# Side-chain replacements in a minibinder against NarL

The target was the bacterial nitrate/nitrite response regulator NarL.

Target sequence used: MNNQEPATILLIDDHPMLRTGVKQLVSMAPDISVVGEASNGEQGIDLAESLDPDLILLDLNMPGMNGLETLDKLREKALSGVLSFQRIQP

Starting binder: PTEKEKREAVEHARLMLALQPMILLGFEKFLEENKGKKMTRKLKRNKDDIRRLHRLIVRVRREIVENVLSDDPGYLRLVGQVGAALDRVKALL

Structure prediction before any mutation:
């Protein structure tokens, strides 16, 4: 089955440079787009509900709301495609 | 290209590559957490989306390596780290 619309991504990450880099990366492919960005878990959950993205990139190292708590809440709301990661740098 | 332009290209490439292990780790964790689970419609869709992003990252890494020549040990290490992570994700797909 051919998809006519791009796969949509929501970024939940407290690193503006990382979000900019991911947007630059996906801009190189016409079948993938970033449809929203959040800098904290609370904002991220609100956007995930309103945008219903295909994938959610979630940074577990965000300050404030625990990243695992954010992950649990996304799952409670039946939001799919949550990809969690921890800080890449030591 | 000038020496300044060469240095800026390497720095941009390092930034682009530095993001990729983070993204690929997310793919790896998701795929491992869902290994052996029933293949629901949602899981299949998520795997297909990961497959698309995986292909994009493979292409971007290849284009960077082919167009940005550097002997910097940190850069070369990063290129290798991304490659290894790409292989680990592919094995889970």
């Amino acid at each position: 089955m051919n998809n006519q619309e791009p796969a949509t991504i929501l970024l939940i990450d407290d690193h503006p440079m990382l979000r900019t880099g991911v947007k630059q990366l996906v801009s190189m492919a016409p079948d993938i787009s970033v449809v929203g960005e959040a800098s904290n878990g609370e904002q991220g959950i609100d956007l995930a509900e309103s945008l219903d993205p295909d994938l959610i990139l979630l940074d577990l190292n965000m300050p404030g709301m625990n990243g695992l708590e954010t992950l649990d809440k996304l799952r409670e709301k039946a939001l799919s495609g949550v990809l969690s990661f921890q800080r890449i740098q030591p | 290209p000038t020496e300044k332009e060469k240095r800026e290209a390497v720095e941009h490439a390092r930034l682009m590559l530095a993001l990729q292990p983070m993204i690929l780790l997310g793919f790896e964790k998701f795929l491992e957490e869902n290994k052996g689970k029933k293949m629901t419609r949602k899981l299949k869709r998520n795997k297909d989306d990961i497959r698309r992003l995986h292909r994009l990252i493979v292409r971007v890494r290849r284009e960077i390596v082919e167009n940005v020549l550097s002997d910097d040990p940190g850069y070369l290490r990063l290129v290798g780290q991304v490659g290894a992570a790409l292989d680990r994700v592919k094995a889970l797909l």

All structures and binding effects described here were computed predictions, and none was measured at the bench.

## Tyrosine in place of Arg52

With tyrosine in place of Arg52, the first candidate was expected to be a weaker binder than the starting design, which served as the baseline. From the binder's second helix, arginine had grazed NarL's Glu5, Asp31 and their neighbours. The candidate could not be placed reliably, but this acidic patch may prefer a positive charge to an aromatic ring.

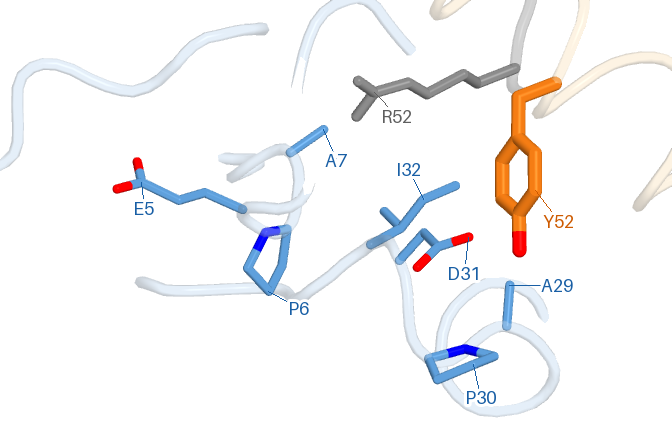
Tyrosine (orange) in place of Arg52 (gray), with NarL's Glu5, Asp31 and Ile32 (blue). Throughout, dashed lines are the polar contacts of just the one model drawn; the description keeps to bonds found in a majority of the models.

## Leucine in place of Arg45

Leucine in place of Arg45 was expected to give a weaker binder. This second-helix arginine had lightly touched NarL's Asp54. Leucine left the binding arrangement uncertain, perhaps because it removed an attraction between opposite charges.

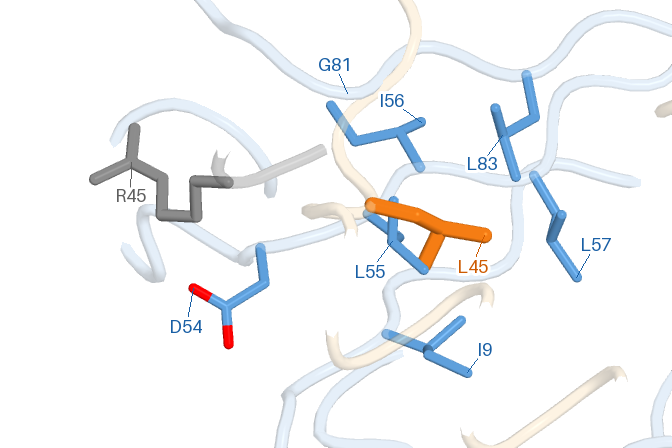
Leucine in place of Arg45, overlaid on the baseline's pose near NarL's Asp54 and Leu55.

## Tyrosine in place of Gly26, glutamine in place of Asn46

A candidate combining tyrosine in place of Gly26 with glutamine in place of Asn46 was expected to be a weaker binder. Gly26, in the first helix, had skimmed NarL's strand from Leu83 to Phe85, while Asn46, in the second, had hydrogen-bonded to the target's Gly81 backbone. No dependable complex emerged, and neither enlargement could be blamed alone.

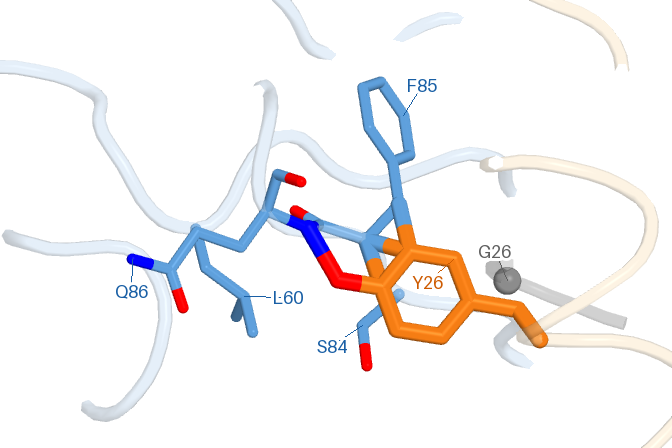
Tyrosine in place of Gly26, with NarL's Ser84, Phe85 and Gln86.

## Glutamate in place of Asn46

Glutamate in place of Asn46 was expected to make the binder weaker. The fate of the hydrogen bond to NarL's Gly81 was unclear because the new geometry was unreliable. Repulsion from the target's nearby Asp54 was one plausible cause.

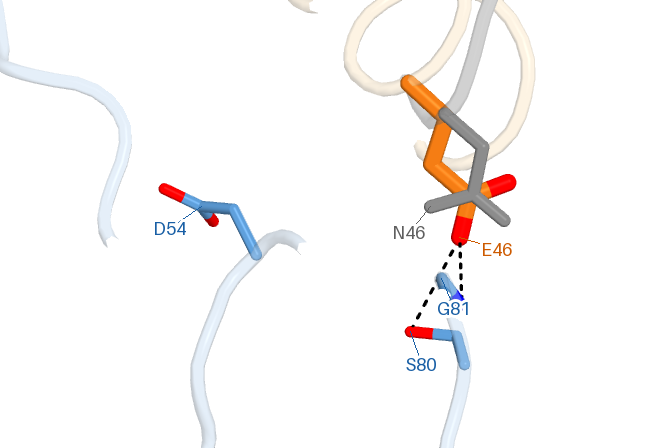
Glutamate in place of Asn46, with NarL's Asp54, Ser80 and Gly81.

## Histidine in place of Gly26

With histidine in place of Gly26, a weaker binder was expected. Its contacts could not be established. Glycine has no side chain and lets a helix approach a surface closely, so a ring may have crowded NarL's strand.

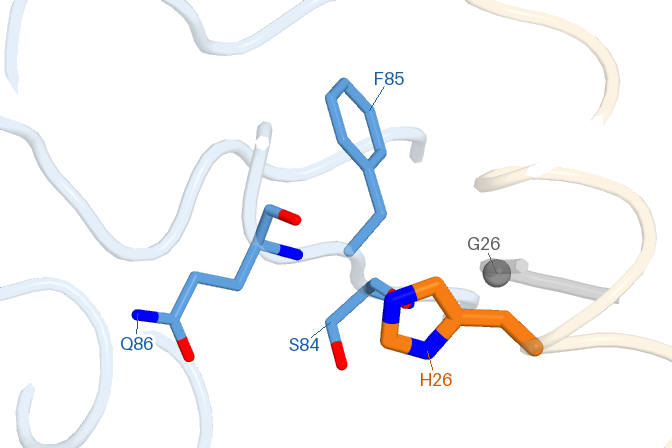
Histidine in place of Gly26, with NarL's Ser84, Phe85 and Gln86.

## Tyrosine in place of Leu25, serine in place of Phe30

Tyrosine in place of Leu25 and serine in place of Phe30, both in the first helix, were expected to yield a weaker binder. Leu25 had only brushed NarL's Gln86, whereas Phe30 had rested against its Leu83. Losing that hydrophobic pairing was a reasonable suspect, although the complex was uncertain and neither replacement was tried alone.

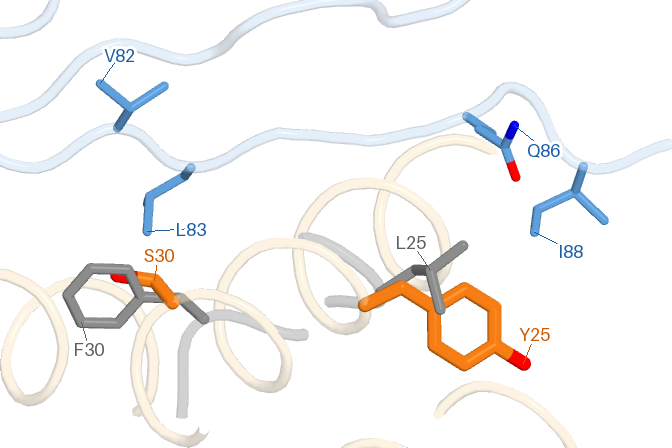
Serine in place of Phe30 and tyrosine in place of Leu25, with NarL's Leu83 and Gln86.

## Arginine in place of Met16, aspartate in place of Phe27

The candidate carrying arginine in place of Met16 and aspartate in place of Phe27 was expected to be a weaker binder. These first-helix positions had leaned on NarL's Gln24 and Leu83, respectively, and no trustworthy arrangement appeared afterwards. A charge beside leucine could have been costly, but the arginine may also have mattered.

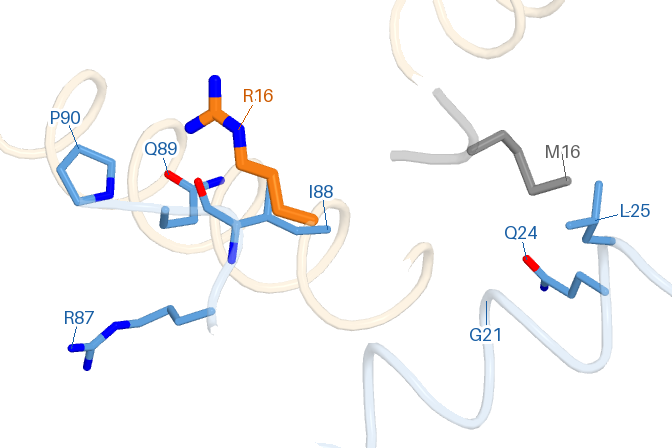
Arginine in place of Met16, overlaid on the baseline's pose near NarL's Gly21, Gln24 and Leu25.

## Glutamine in place of Leu15, isoleucine in place of Leu19

With glutamine in place of Leu15 and isoleucine in place of Leu19, the candidate was expected to be a much stronger binder. In the first helix, Leu15 had lacked a steady partner, but glutamine lay against NarL's Met17. Isoleucine kept leucine's contacts with the target's Leu18 and Gly21 and added Val22, although the binder's Met22 lost its contact with that Leu18.

Isoleucine branches closer to the backbone than leucine, which may have suited this hydrophobic helical surface. The credit could not be divided, and both replacements entered the baseline.

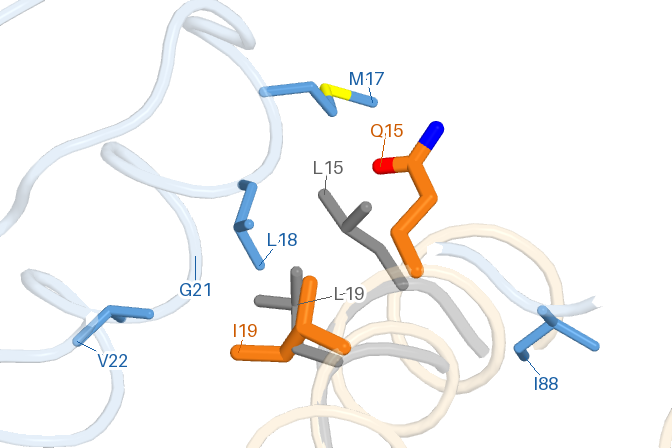
Isoleucine in place of Leu19 and glutamine in place of Leu15, with NarL's Met17, Leu18, Gly21 and Val22.

## Alanine in place of Phe27

Alanine in place of Phe27 was expected to produce a much stronger binder, and it joined the baseline. Despite its size, alanine still contacted NarL's Leu83. Elsewhere, the binder's Ile19 reached the target's Leu25, its Met22 regained the target's Leu18, and its Lys42 hydrogen-bonded to the target's Ala78 backbone. Removing the ring while keeping the position nonpolar may have let both helices settle more snugly.

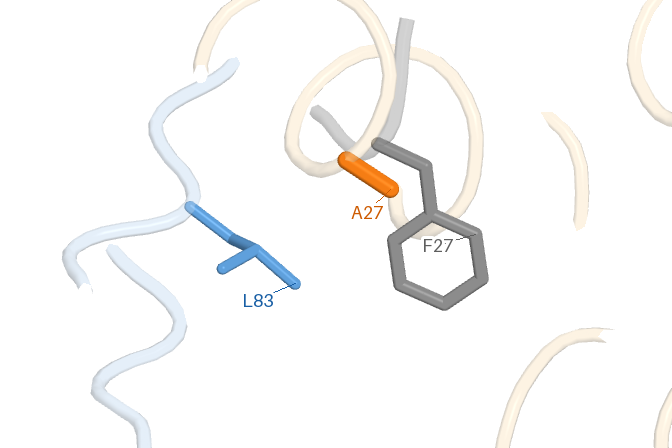
Alanine in place of Phe27, with NarL's Leu83.

## Alanine in place of Gly26, glutamine in place of Asn46

Alanine in place of Gly26, together with glutamine in place of Asn46, was expected to give a weaker binder than the updated baseline. Both original residues had made only glancing contacts, whereas alanine pressed on NarL's Leu83 and glutamine on its Gly81. These firmer contacts did not explain the decline.

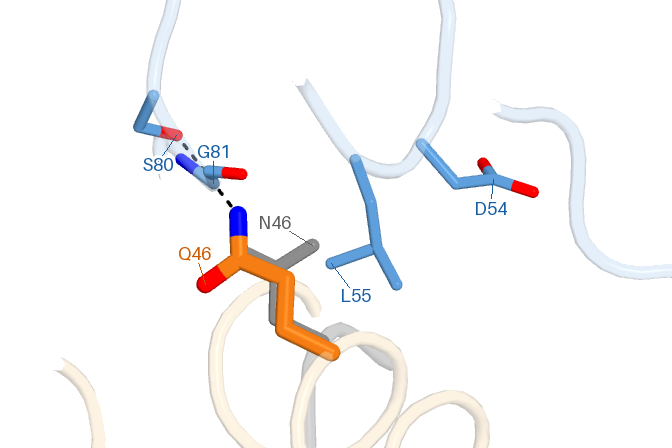
Glutamine in place of Asn46, with NarL's Asp54, Leu55, Ser80 and Gly81.

## Tyrosine in place of Ile23, valine in place of Arg59

With tyrosine in place of Ile23 and valine in place of Arg59, a much weaker binder was expected. Ile23, in the first helix, had loosely touched NarL's Val22, Leu25, Leu57 and Leu83. Arg59, in the second, had hydrogen-bonded to the target's Met28 backbone. The candidate had no reliable placement, and either change could have hurt: tyrosine may have overfilled the hydrophobic patch, and valine's side chain cannot form hydrogen bonds.

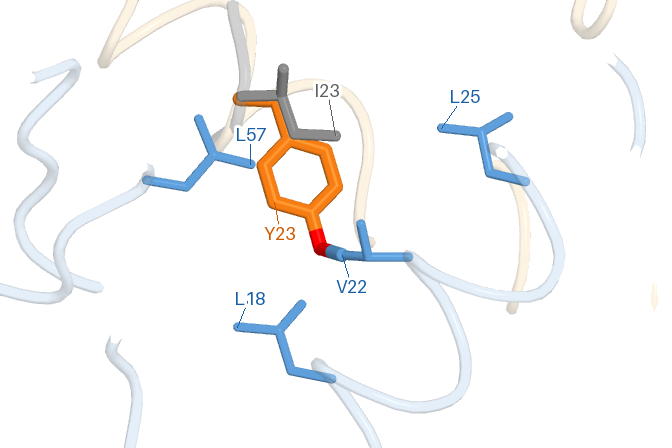
Tyrosine in place of Ile23, with NarL's Leu18, Val22, Leu25 and Leu57.

## Arginine in place of Asn46, lysine in place of Arg52

Arginine in place of Asn46 and lysine in place of Arg52 were expected to leave the binder about as strong as the baseline. Arg46 replaced faint contacts with a salt bridge and backbone hydrogen bond to NarL's Asp54. Lys52 preserved arginine's hydrogen bond to the target's Glu5 backbone and its packing on Asp31 and Ile32. The extra bonds brought no evident net benefit, and neither replacement was kept.

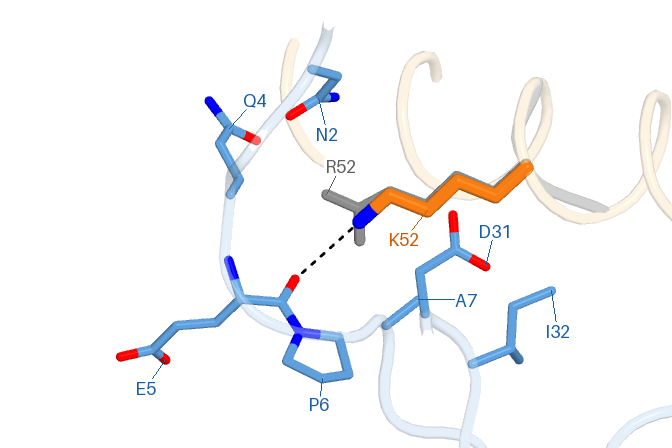
Lysine in place of Arg52, with NarL's Glu5, Asp31 and Ile32.

## Methionine in place of Leu53

Methionine in place of Leu53 was expected to make a weaker binder. From the second helix, leucine had nestled against NarL's Ile9 and Ile32, but methionine retained only Ile32. A branched side chain apparently fitted these strand residues better than a flexible, linear one.

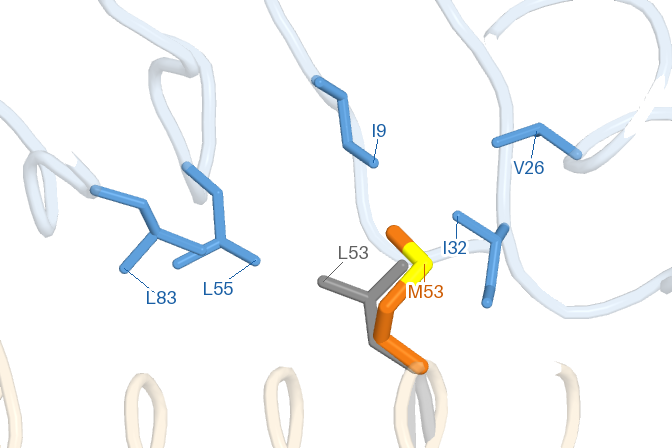
Methionine in place of Leu53, with NarL's Ile9, Ile32 and Leu55.

## Arginine in place of Asn46, alanine in place of Asp49

A candidate with arginine in place of Asn46 and alanine in place of Asp49 was expected to be a comparable binder. Arg46 packed more firmly than asparagine and hydrogen-bonded to NarL's Ser80. Alanine, one helical turn along, removed a negative charge near the target's Asp54 and kept contact with its Leu55, but lost its Ala7. Gains and losses may have cancelled, and the baseline stood.

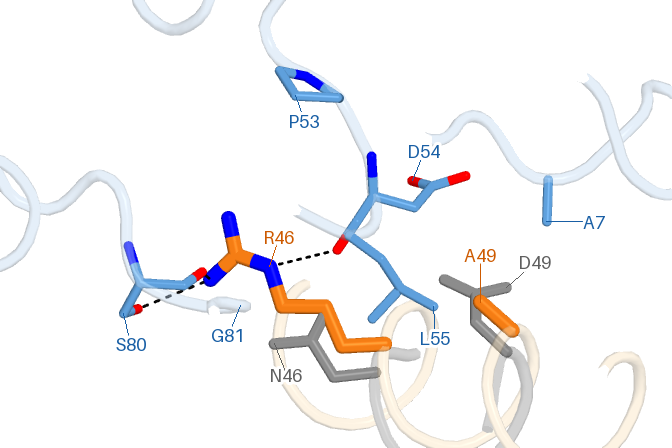
Arginine in place of Asn46 and alanine in place of Asp49, with NarL's Asp54, Leu55 and Ser80.

## Serine in place of Gly26, alanine in place of Val60

Serine in place of Gly26 and alanine in place of Val60 were expected to yield a weaker binder. Serine lay against NarL's Leu83, Ser84 and Phe85, which glycine had merely skimmed. In the second helix, alanine kept valine's contact with the target's Met28 but lost Leu25. Although several contacts appeared elsewhere, crowding at position 26 or lost packing at position 60 may have outweighed them.

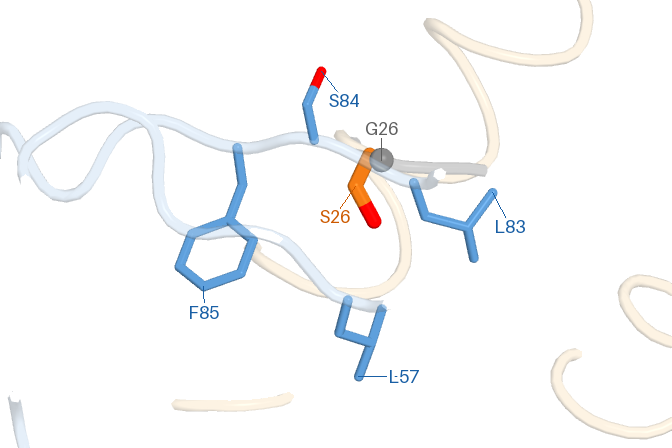
Serine in place of Gly26, with NarL's Leu83, Ser84 and Phe85.

## Leucine in place of Pro21

With leucine in place of Pro21, the candidate was expected to be a stronger binder and became the baseline. Proline had no steady target contact, whereas leucine reached from the first helix to Ile88 in NarL's loop. The binder's Arg14 and Gln15 also engaged the target's Pro90, although Ile19 lost the target's Leu25. Both the added hydrophobic contact and the removal of a helix-distorting proline may have helped.

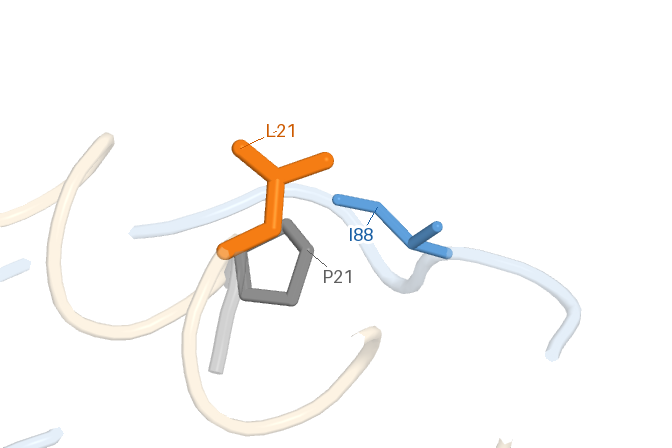
Leucine in place of Pro21, with NarL's Ile88.

## What NarL wanted from a binder

The best design carried Gln15, Ile19, Leu21 and Ala27, and was expected to be a much stronger binder than the start, with a confidently predicted interface.

Final binder: PTEKEKREAVEHARQMLAIQLMILLGAEKFLEENKGKKMTRKLKRNKDDIRRLHRLIVRVRREIVENVLSDDPGYLRLVGQVGAALDRVKALL

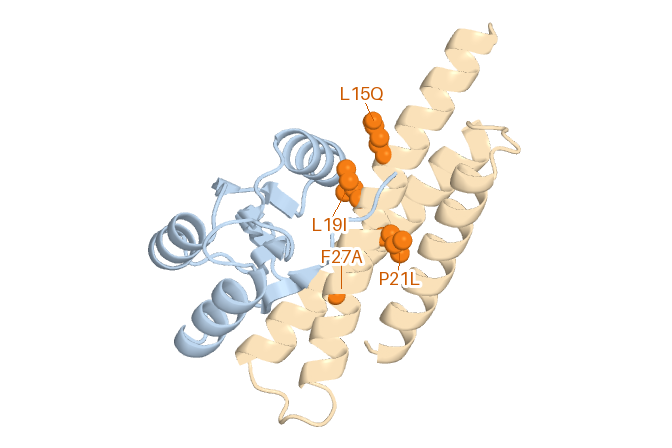
The final complex, with NarL pale blue, the binder pale orange and side chains differing from the start as orange spheres.

In the first helix, the predictions favored nonpolar side chains of suitable size: Ile19, introduced with Gln15, against NarL's helix, Leu21 and Met22 against its Ile88, and Phe30 against its Leu83. Small residues were preferred at binder positions 26 and 27, namely glycine and alanine.

In the second helix, they favored branched Leu53 against NarL's Ile32, with Leu56 and Val60 covering its Leu25 and Met28. The binder's Arg45 and Arg52 supplied positive charge opposite the target's Asp54 and Asp31, while its Lys42 and Arg59 hydrogen-bonded to the target's backbone.

The predictions argued against leucine at binder position 45, glutamate at 46, tyrosine at 52 and methionine at 53. Every candidate that enlarged Gly26 fared worse, although only histidine was tried alone. Paired replacements also suggested, less firmly, avoiding a bulky ring at 23, a charge at 27 and smaller side chains at 30 and 60.